# Tuning a nanobody against holo-[acyl-carrier-protein] synthase

The starting design is a 119-residue nanobody (VHH) that meets its target, holo-[acyl-carrier-protein] synthase from Pseudomonadota, through all three CDRs and a little of its framework.

Target sequence: MIIGLGSDICNIRRVEKAYERFGGRFLARCFGAEERRELDAIGGDKARFTASLAKRFAAKEAFVKALGTGFAHGISWAEIEVVHLPGGRPAFRVSGQAEAVLRKIIPASRLWLSLSDDYPLAQAVVIIESC

Starting nanobody: QVQLAETGGGLVQPGGARTLSCAASESIKRFIYSGWYRQAPGKPRELVAEITVNGNTYYGDSLKGRFTISRDNAANTVNLQMNNLAPEDTALYYCNALSVYNHDFDEYWGQGTQVTVSS

A model of the two together, with the target as the first chain:
């Protein structure tokens, strides 16, 4: 059964500006360790890097919309990680307070994530399904 | 527009303690992170302490153990407890915050509060 649905559209230029102004500190506070490893692996392709930042930011927003909570309750952006499975499919790795809130709402769930970008826009769709 | 107002500065004796408080004009729950920086005369501004929305804390390398950052959600303040102060801690202390609204990232700075540790 679908428990929640969320979507978000993020302007890549806005996230690029944040990265240009705040640098690695912004990354460390908004993206988890596994996400930062994946971002580092993109290397010097700035367009791909900033699109990936924006898609991940949209995914985190879409996730908290699907929860129905927003970023209230002390959820950190870094606790909602976007990771890629073998074959390139995006998935969530949820930890800390984000995981605690999710488990309180639904003890066993399946998370579905789809990402897309077409400059300057990035989009994410999230479904929370009960098991 | 968010405004940050620092209080708690002043003159203190070596070995003394001081609590700085940063009051925000909007809910501190909107901040991705907030914290304290300091700048001594002729030196670059440096991180003192930072706290994220979920309560994780980060400190400048030489400052951990003596300084503690916290949030008071009821008072809507970000606070810095400073212990065992020394003359090298003399500086202008600034409150700083990063917020996000509709995917815009905005940084805010207070005007600063002076802490002077007598030699």
């Amino acid at each position: 059964m679908i428990i929640g649905l969320g979507s978000d559209i993020c302007n890549i230029r806005r996230v690029e500006k944040a990265y240009e102004r705040f640098g690695g500190r912004f990354l460390a506070r908004c993206f988890g360790a596994e996400e930062r490893r994946e971002l580092d692996a993109i290397g010097g392709d700035k367009a791909r890097f900033t699109a990936s930042l924006a898609k991940r930011f949209a995914a985190k927003e879409a996730f908290v919309k699907a929860l129905g909570t927003g970023f209230a309750h002390g959820i950190s952006w870094a606790e909602i990680e976007v990771v890629h499975l073998p074959g390139g499919r995006p998935a969530f790795r949820v930890s800390g307070q984000a995981e605690a809130v999710l488990r309180k709402i639904i003890p066993a769930s399946r998370l579905w994530l789809s990402l897309s970008d077409d400059y300057p826009l990035a989009q994410a769709v999230v479904i929370i399904e009960s098991c | 527009q968010v405004q940050l107002a620092e209080t708690g500065g002043g003159l203190v004796q070596p070995g003394g303690a001081r609590t700085l408080s940063c009051a925000a004009s909007e809910s501190i729950k909107r901040f991705i992170y907030s914290g304290w920086y300091r700048q001594a005369p002729g030196k670059p501004r440096e991180l003192v302490a930072e706290i994220t929305v979920n309560g994780n804390t980060y400190y400048g390398d030489s400052l951990k153990g003596r300084f503690t950052i916290s949030r008071d959600n009821a008072a809507n303040t970000v606070n810095l407890q400073m212990n065992n102060l020394a003359p090298e801690d003399t500086a202008l202390y600034y409150c700083n915050a990063l917020s996000v609204y509709n995917h815009d990232f905005d940084e805010y700075w207070g005007q600063g509060t002076q802490v002077t540790v007598s030699s």

Numbering is sequential along each chain, with no antibody scheme. CDR3 lies across the target's Arg14, Ala18, Phe22, Phe26 and Phe57, reaching strand residues Asp8 and Cys10. CDR1 touches the target's Cys30 and Trp77, shares Arg25 and Arg29 with CDR2, and leaves Ser76 and Glu79 to that loop.

All structures and outcomes here come from computation, not experiment. Each candidate changes the nanobody and is compared with the baseline, the best design up to that point.

## 1. Y33F, D104E and E107N

With Y33F, D104E and E107N, affinity for the target will probably decrease. In the baseline, Tyr33 lies against the target's Arg25 and Arg29, Asp104 forms a salt bridge with Arg14, and Glu107 touches Phe22. The changes remove a hydroxyl, lengthen one acid and neutralize another. No reliable binding mode emerges, so none can be singled out.

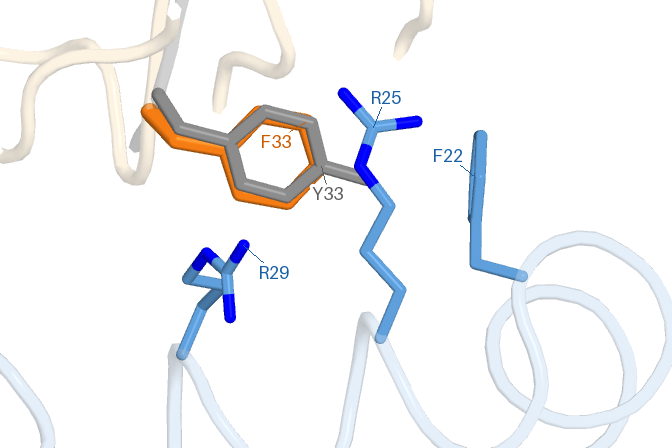
Y33F near the target's Phe22, Arg25 and Arg29, with the old side chain gray, the new one orange and target residues blue. Each close-up shows one of several predicted models, with close polar atoms joined by dashes; the text goes by what most predictions agree on, which may be fewer bonds.

## 2. I32F, Y33W and N56R

The combination of I32F, Y33W and N56R is predicted to help binding. In CDR1, Phe32 keeps isoleucine's contacts with the target's Cys30 and Trp77 and adds Arg29, while Trp33 adds Phe22 to its arginine contacts. Position 56 has no steady partner before or after.

Broader rings plausibly suit this aromatic, arginine-rich surface, though no change is isolated. The gain comes despite some losses, including Asn54's hydrogen bond to the target's Glu79. All three changes enter the baseline.

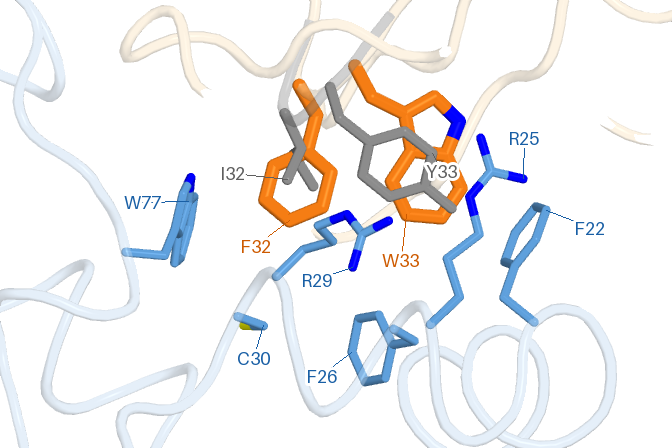
Y33W and I32F with the target's Phe22, Arg25, Phe26, Arg29, Cys30 and Trp77.

## 3. Y58R

For the binder carrying Y58R, predicted association is strongly disfavored relative to the baseline. Tyr58 in CDR2 rests against the target's Arg29, whereas the arginine version cannot be placed with confidence. Trading a ring for a positive charge beside another arginine may both lose packing and add repulsion.

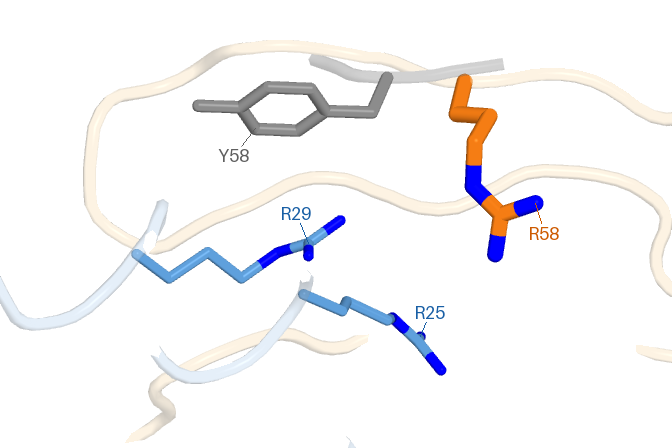
Y58R beside the target's Arg25 and Arg29.

## 4. Y58W, F105N and E107W

The computed effect of Y58W, F105N and E107W on binding is strongly negative. Baseline Tyr58 touches the target's Arg29, Phe105 nestles among Ala18, Phe26 and Phe57, and Glu107 now pairs with Arg21. The candidate has no trustworthy model. Putting a small amide in that hydrophobic patch looks costly, but the other changes could matter too.

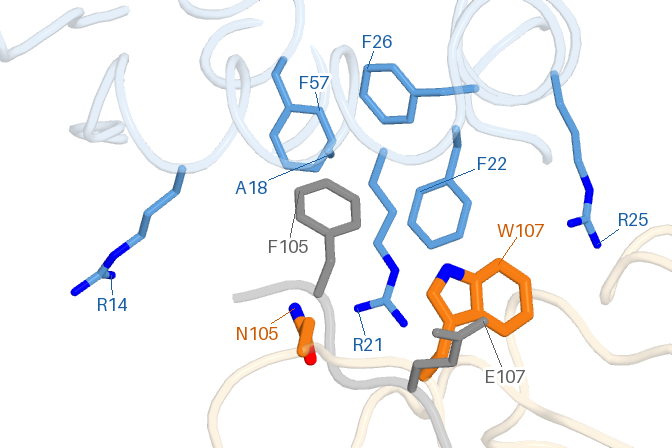
F105N and E107W, overlaid on the earlier pose, near the target's Ala18, Arg21, Phe22, Phe26 and Phe57.

## 5. N54W, Y58T and D104E

N54W, Y58T and D104E are expected to leave the nanobody a much weaker binder. They alter its contacts with the target's Ser76, Arg29 and Arg14, respectively, and the resulting placement is uncertain. Added bulk at 54 and the missing ring at 58 are both suspects, as is the longer acid.

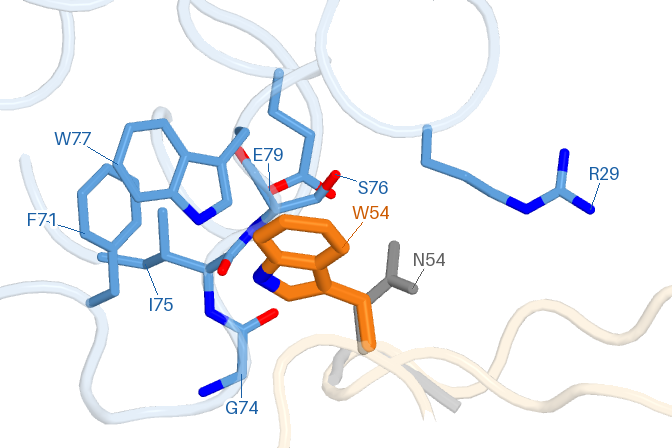
N54W, overlaid on the earlier pose, near the target's Gly74, Ser76, Trp77 and Glu79.

## 6. N102H, D104Q and E107M

Predicted binding after N102H, D104Q and E107M: sharply reduced. In the baseline's CDR3, Asn102 makes a backbone hydrogen bond with the target's Arg14, while Asp104 and Glu107 pair with Arg14 and Arg21. Neutralizing both acids rules out those salt bridges, a plausible cause, although there is no dependable complex to inspect.

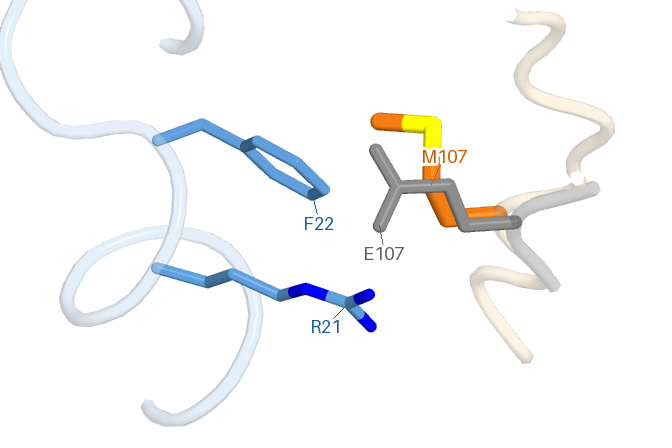
E107M beside the target's Arg21 and Phe22.

## 7. N102L

With N102L, affinity will probably drop. Leucine keeps the same backbone hydrogen bond to the target's Arg14 that asparagine makes, so the contacts do not explain the loss.

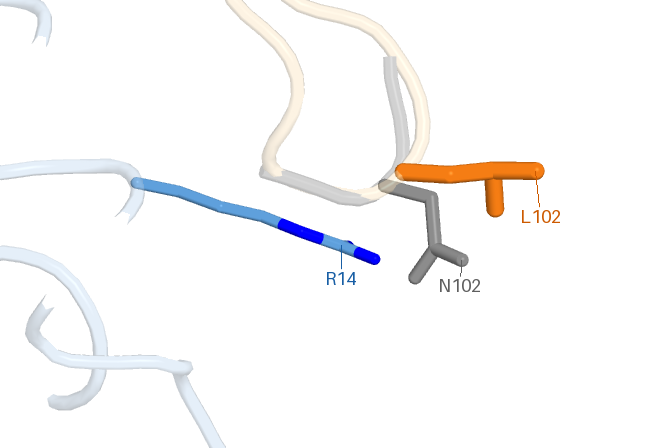
N102L next to the target's Arg14.

## 8. T52W

The T52W change is predicted to hurt binding badly. Thr52 in CDR2 only grazes the target's Arg29, and the tryptophan version finds no convincing fit. There may be too little room for so large a ring system.

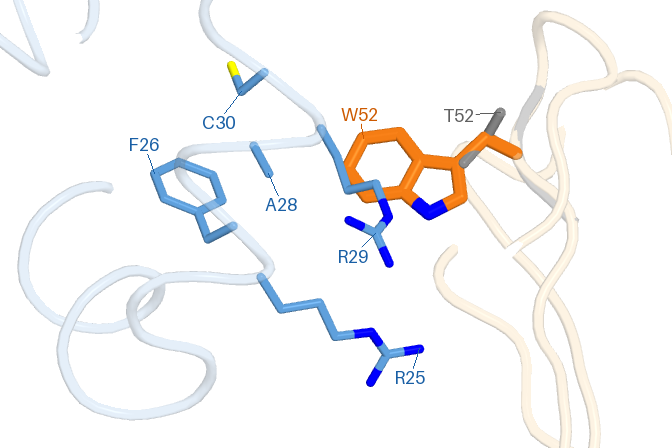
T52W, overlaid on the earlier pose, near the target's Arg25, Ala28, Arg29 and Cys30.

## 9. V53P

For the binder carrying V53P, modelled association is favored over the baseline. Val53 just brushes the target's Ile75, whereas proline sits against Gly74. The nanobody's Asn54 gains a backbone-to-backbone hydrogen bond with that glycine, Arg30 reaches the target's Ala72, and Phe32 reaches Phe26. Proline restricts the backbone and may hold CDR2 in a shape matching the target loop. It is carried forward.

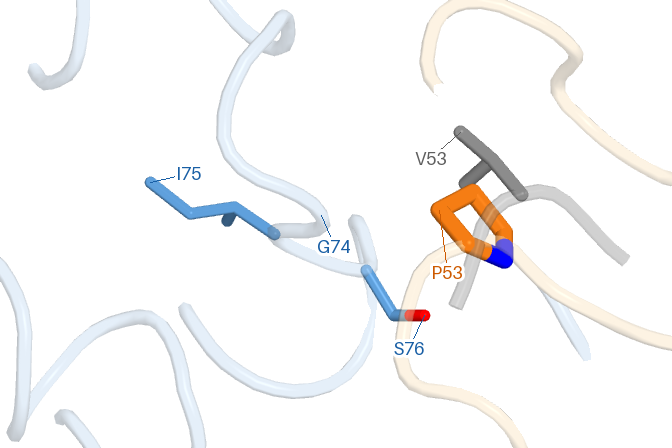
V53P against the target's Gly74, Ile75 and Ser76.

## 10. F32I, L98W and V100S

The predicted effect of F32I, L98W and V100S is strongly negative. Ile32 keeps the target's Trp77 and picks up Phe57, but gives up Phe26, Arg29 and Cys30. Trp98 adds Ala18 to leucine's Phe22 contact, and Ser100 trades Trp77 for Phe57 and a hydrogen bond to Glu61. The nanobody's Trp33 also shifts from Arg25 to Phe26. The new contacts apparently fail to make up for the old ones.

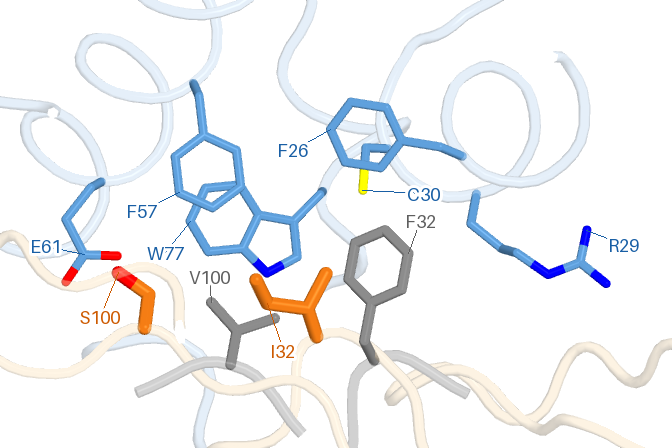
F32I and V100S among the target's Phe26, Arg29, Cys30, Phe57, Glu61 and Trp77.

## 11. R30K

R30K is expected to leave the nanobody about as good a binder. Both long, basic side chains reach from CDR1 to the target's Ala72, which suggests this contact needs nothing specific to arginine. The baseline keeps Arg30.

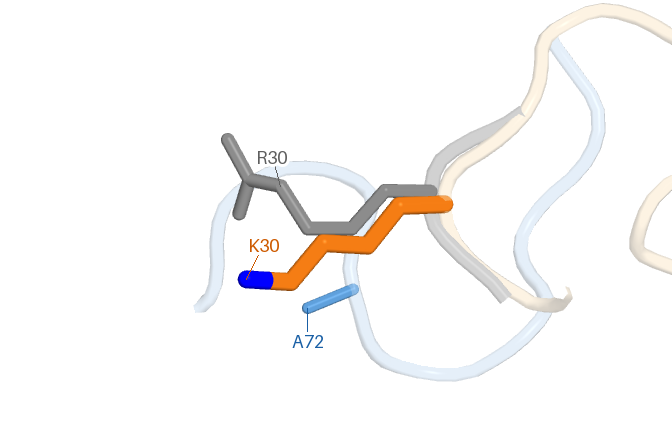
R30K beside the target's Ala72.

## 12. F32Q, W33Y and T52L

Predicted binding after F32Q, W33Y and T52L: greatly reduced. Gln32 hydrogen-bonds to the target's Trp77 but loses Phe26, Arg29 and Cys30. Tyr33 hydrogen-bonds to Arg25 but loses Phe22. Leu52 leans on Arg29, which threonine only skims, and the nanobody's Asn54 loses its hydrogen bonds to Ser76. New polar bonds seem a poor exchange for aromatic coverage, though the changes are not separated.

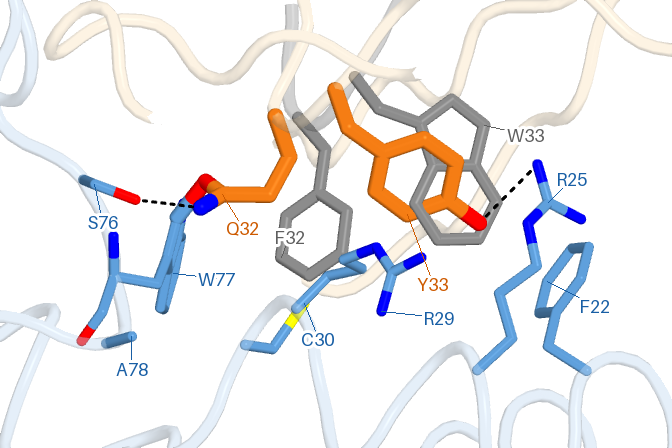
F32Q and W33Y near the target's Phe22, Arg25, Arg29, Cys30 and Trp77.

## 13. W33A, P53Y and L98R

With W33A, P53Y and L98R, affinity will probably fall steeply. These remove the indole covering the target's Phe22, Arg25 and Arg29, replace the proline at Gly74, and swap a leucine at Phe22 for a positive charge. Any could be harmful, and the binding mode is too uncertain to tell which.

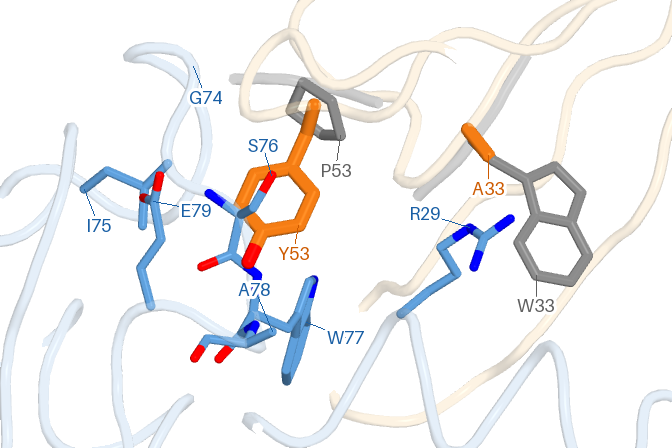
P53Y and W33A, overlaid on the earlier pose, near the target's Arg29, Gly74, Ser76 and Trp77.

## 14. P53N, L98I and F105Y

The set of P53N, L98I and F105Y is predicted to hurt binding severely. Asparagine loosens the backbone facing the target's Gly74, isoleucine moves a branch beside Phe22, and tyrosine adds a hydroxyl to the ring that meets Ala18, Phe26 and Phe57. Two of these look conservative, yet no credible complex results and the cause stays open.

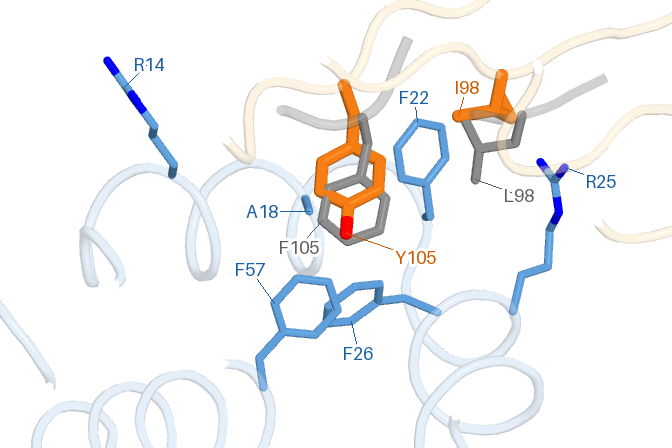
F105Y and L98I near the target's Ala18, Phe22, Phe26 and Phe57.

## 15. E50D, T52L and D106N

For the binder carrying E50D, T52L and D106N, computed association is favored over the baseline. Asp50 keeps both salt bridges to the target's Arg25 and Arg29 but no longer lies along Arg29, which Leu52 now contacts properly. Position 106 has no steady partner either way, and the nanobody's Arg30 leaves Ala72.

A shorter acid and a nearby leucine may share the work well. Leucine also appears in candidate 12, however, so it guarantees no gain. All three changes join the baseline.

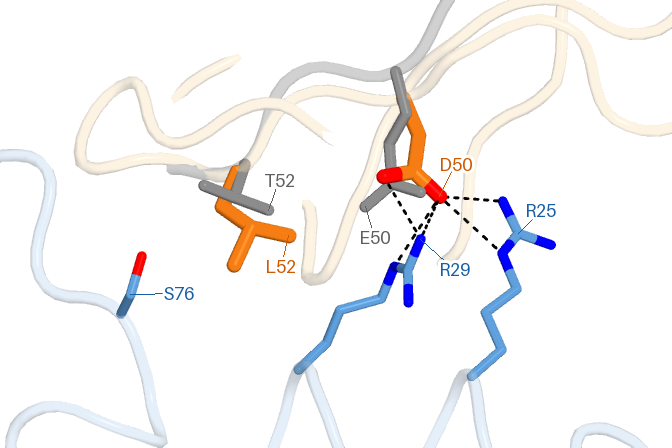
E50D and T52L with the target's Arg25, Arg29 and Ser76.

## 16. W33E

The predicted effect of W33E on binding is strongly negative. Glutamate forms salt bridges with the target's Arg25 and Arg29 but gives up tryptophan's packing with Phe22 and Arg25. The nanobody's Phe32 also loses Phe26, while CDR3 gains contacts at Arg14, Phe22 and Arg25. With Asp50 already pairing with both arginines, a broad ring seems worth more here than another charge.

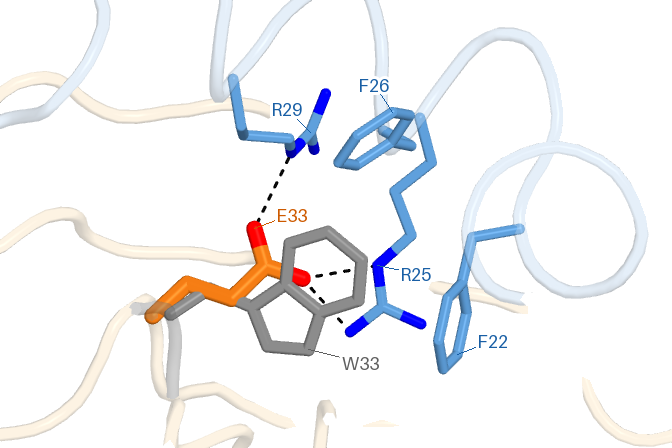
W33E among the target's Phe22, Arg25, Phe26 and Arg29.

## 17. D50L, N54E and N96Y

D50L, N54E and N96Y are expected to make a far weaker binder. Leu50 forfeits both arginine salt bridges. Glu54 loses asparagine's hydrogen bonds to the target's Gly74, Ser76 and Glu79, perhaps repelled by that last acid. Tyr96, at a previously unengaged position, only skims Phe22.

The nanobody's Tyr37, Pro53 and Tyr58 also lose contacts. Phe32 and Arg56 gain hydrogen bonds involving backbone, but much of CDR2's grip appears undone.

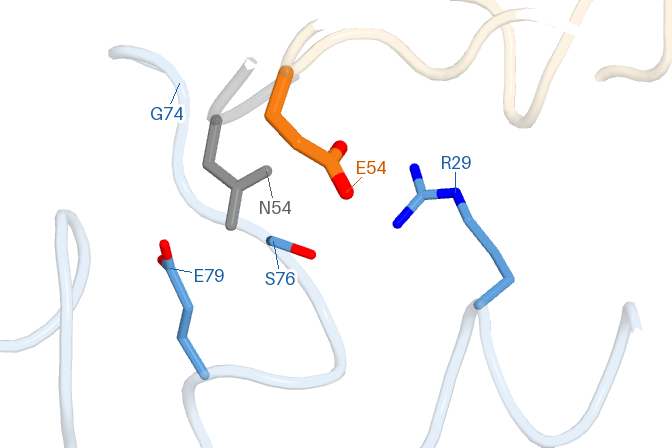
N54E near the target's Arg29, Gly74, Ser76 and Glu79.

## 18. N96Y, L98F and N102D

Predicted binding after N96Y, L98F and N102D: much reduced. Tyr96, like asparagine, has no steady partner, and position 102 remains marginal at the target's Arg14. Phe98 adds the target's Phe26 to leucine's Phe22 contact, while the nanobody's Phe32 leaves Phe26 and Arg29 for Phe57. The two rings may compete for space, though that is not tested alone.

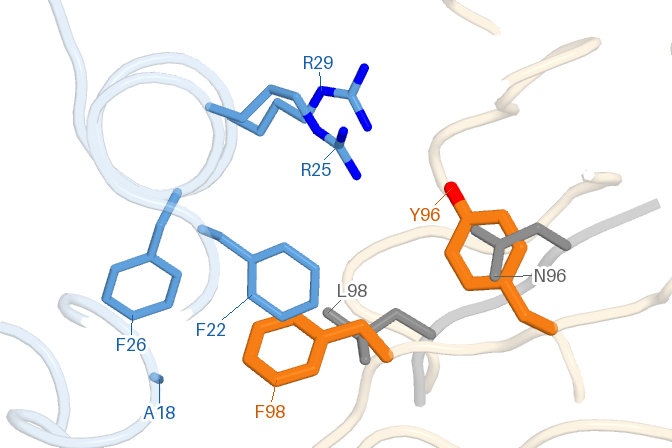
L98F and N96Y near the target's Ala18, Phe22, Arg25, Phe26 and Arg29.

## The best design and what the target wants

Candidate 15 is the best overall, carrying I32F, Y33W, E50D, T52L, V53P, N56R and D106N. Its interface is confidently modelled, and it is predicted to bind far better than the starting design.

Final nanobody: QVQLAETGGGLVQPGGARTLSCAASESIKRFFWSGWYRQAPGKPRELVADILPNGRTYYGDSLKGRFTISRDNAANTVNLQMNNLAPEDTALYYCNALSVYNHDFNEYWGQGTQVTVSS

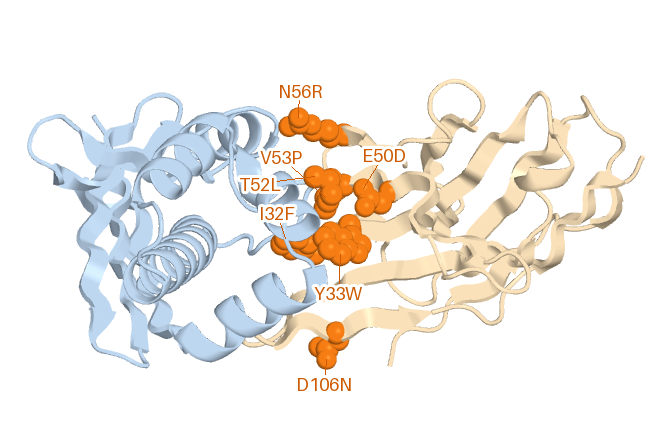
The final complex, with the target pale blue, the nanobody pale orange and side chains that differ from the start as orange spheres.

The predictions favor aromatic coverage of the target's helices. Nanobody Phe32 spans Phe26, Arg29, Cys30 and Trp77, Trp33 covers Phe22, Arg25 and Arg29, and Phe105 meets Ala18, Phe26 and Phe57. Smaller hydrophobic residues fill in, with Leu98 at the target's Phe22 and Val100 at Phe57 and Trp77.

The target's arginines appear to want both acids and packing partners. Nanobody Asp50 pairs with Arg25 and Arg29, Asp104 with Arg14, and Glu107 with Arg21. Tyr37 hydrogen-bonds to Arg25, while Leu52 and Tyr58 rest against Arg29. At the target's Gly74 loop, the favored arrangement is Pro53 followed by a hydrogen-bonding Asn54. His103, never varied, holds the strand at the target's Asp8 and Cys10.

Single changes argue against glutamate at nanobody position 33, tryptophan at 52, arginine at 58 and leucine at 102. Combined changes warn, less conclusively, against shrinking the rings at 32 and 105, enlarging Leu98, replacing Asn54 or neutralizing the paired acids. Above all, the predictions disfavor buying a new hydrogen bond or salt bridge at the expense of broad aromatic packing.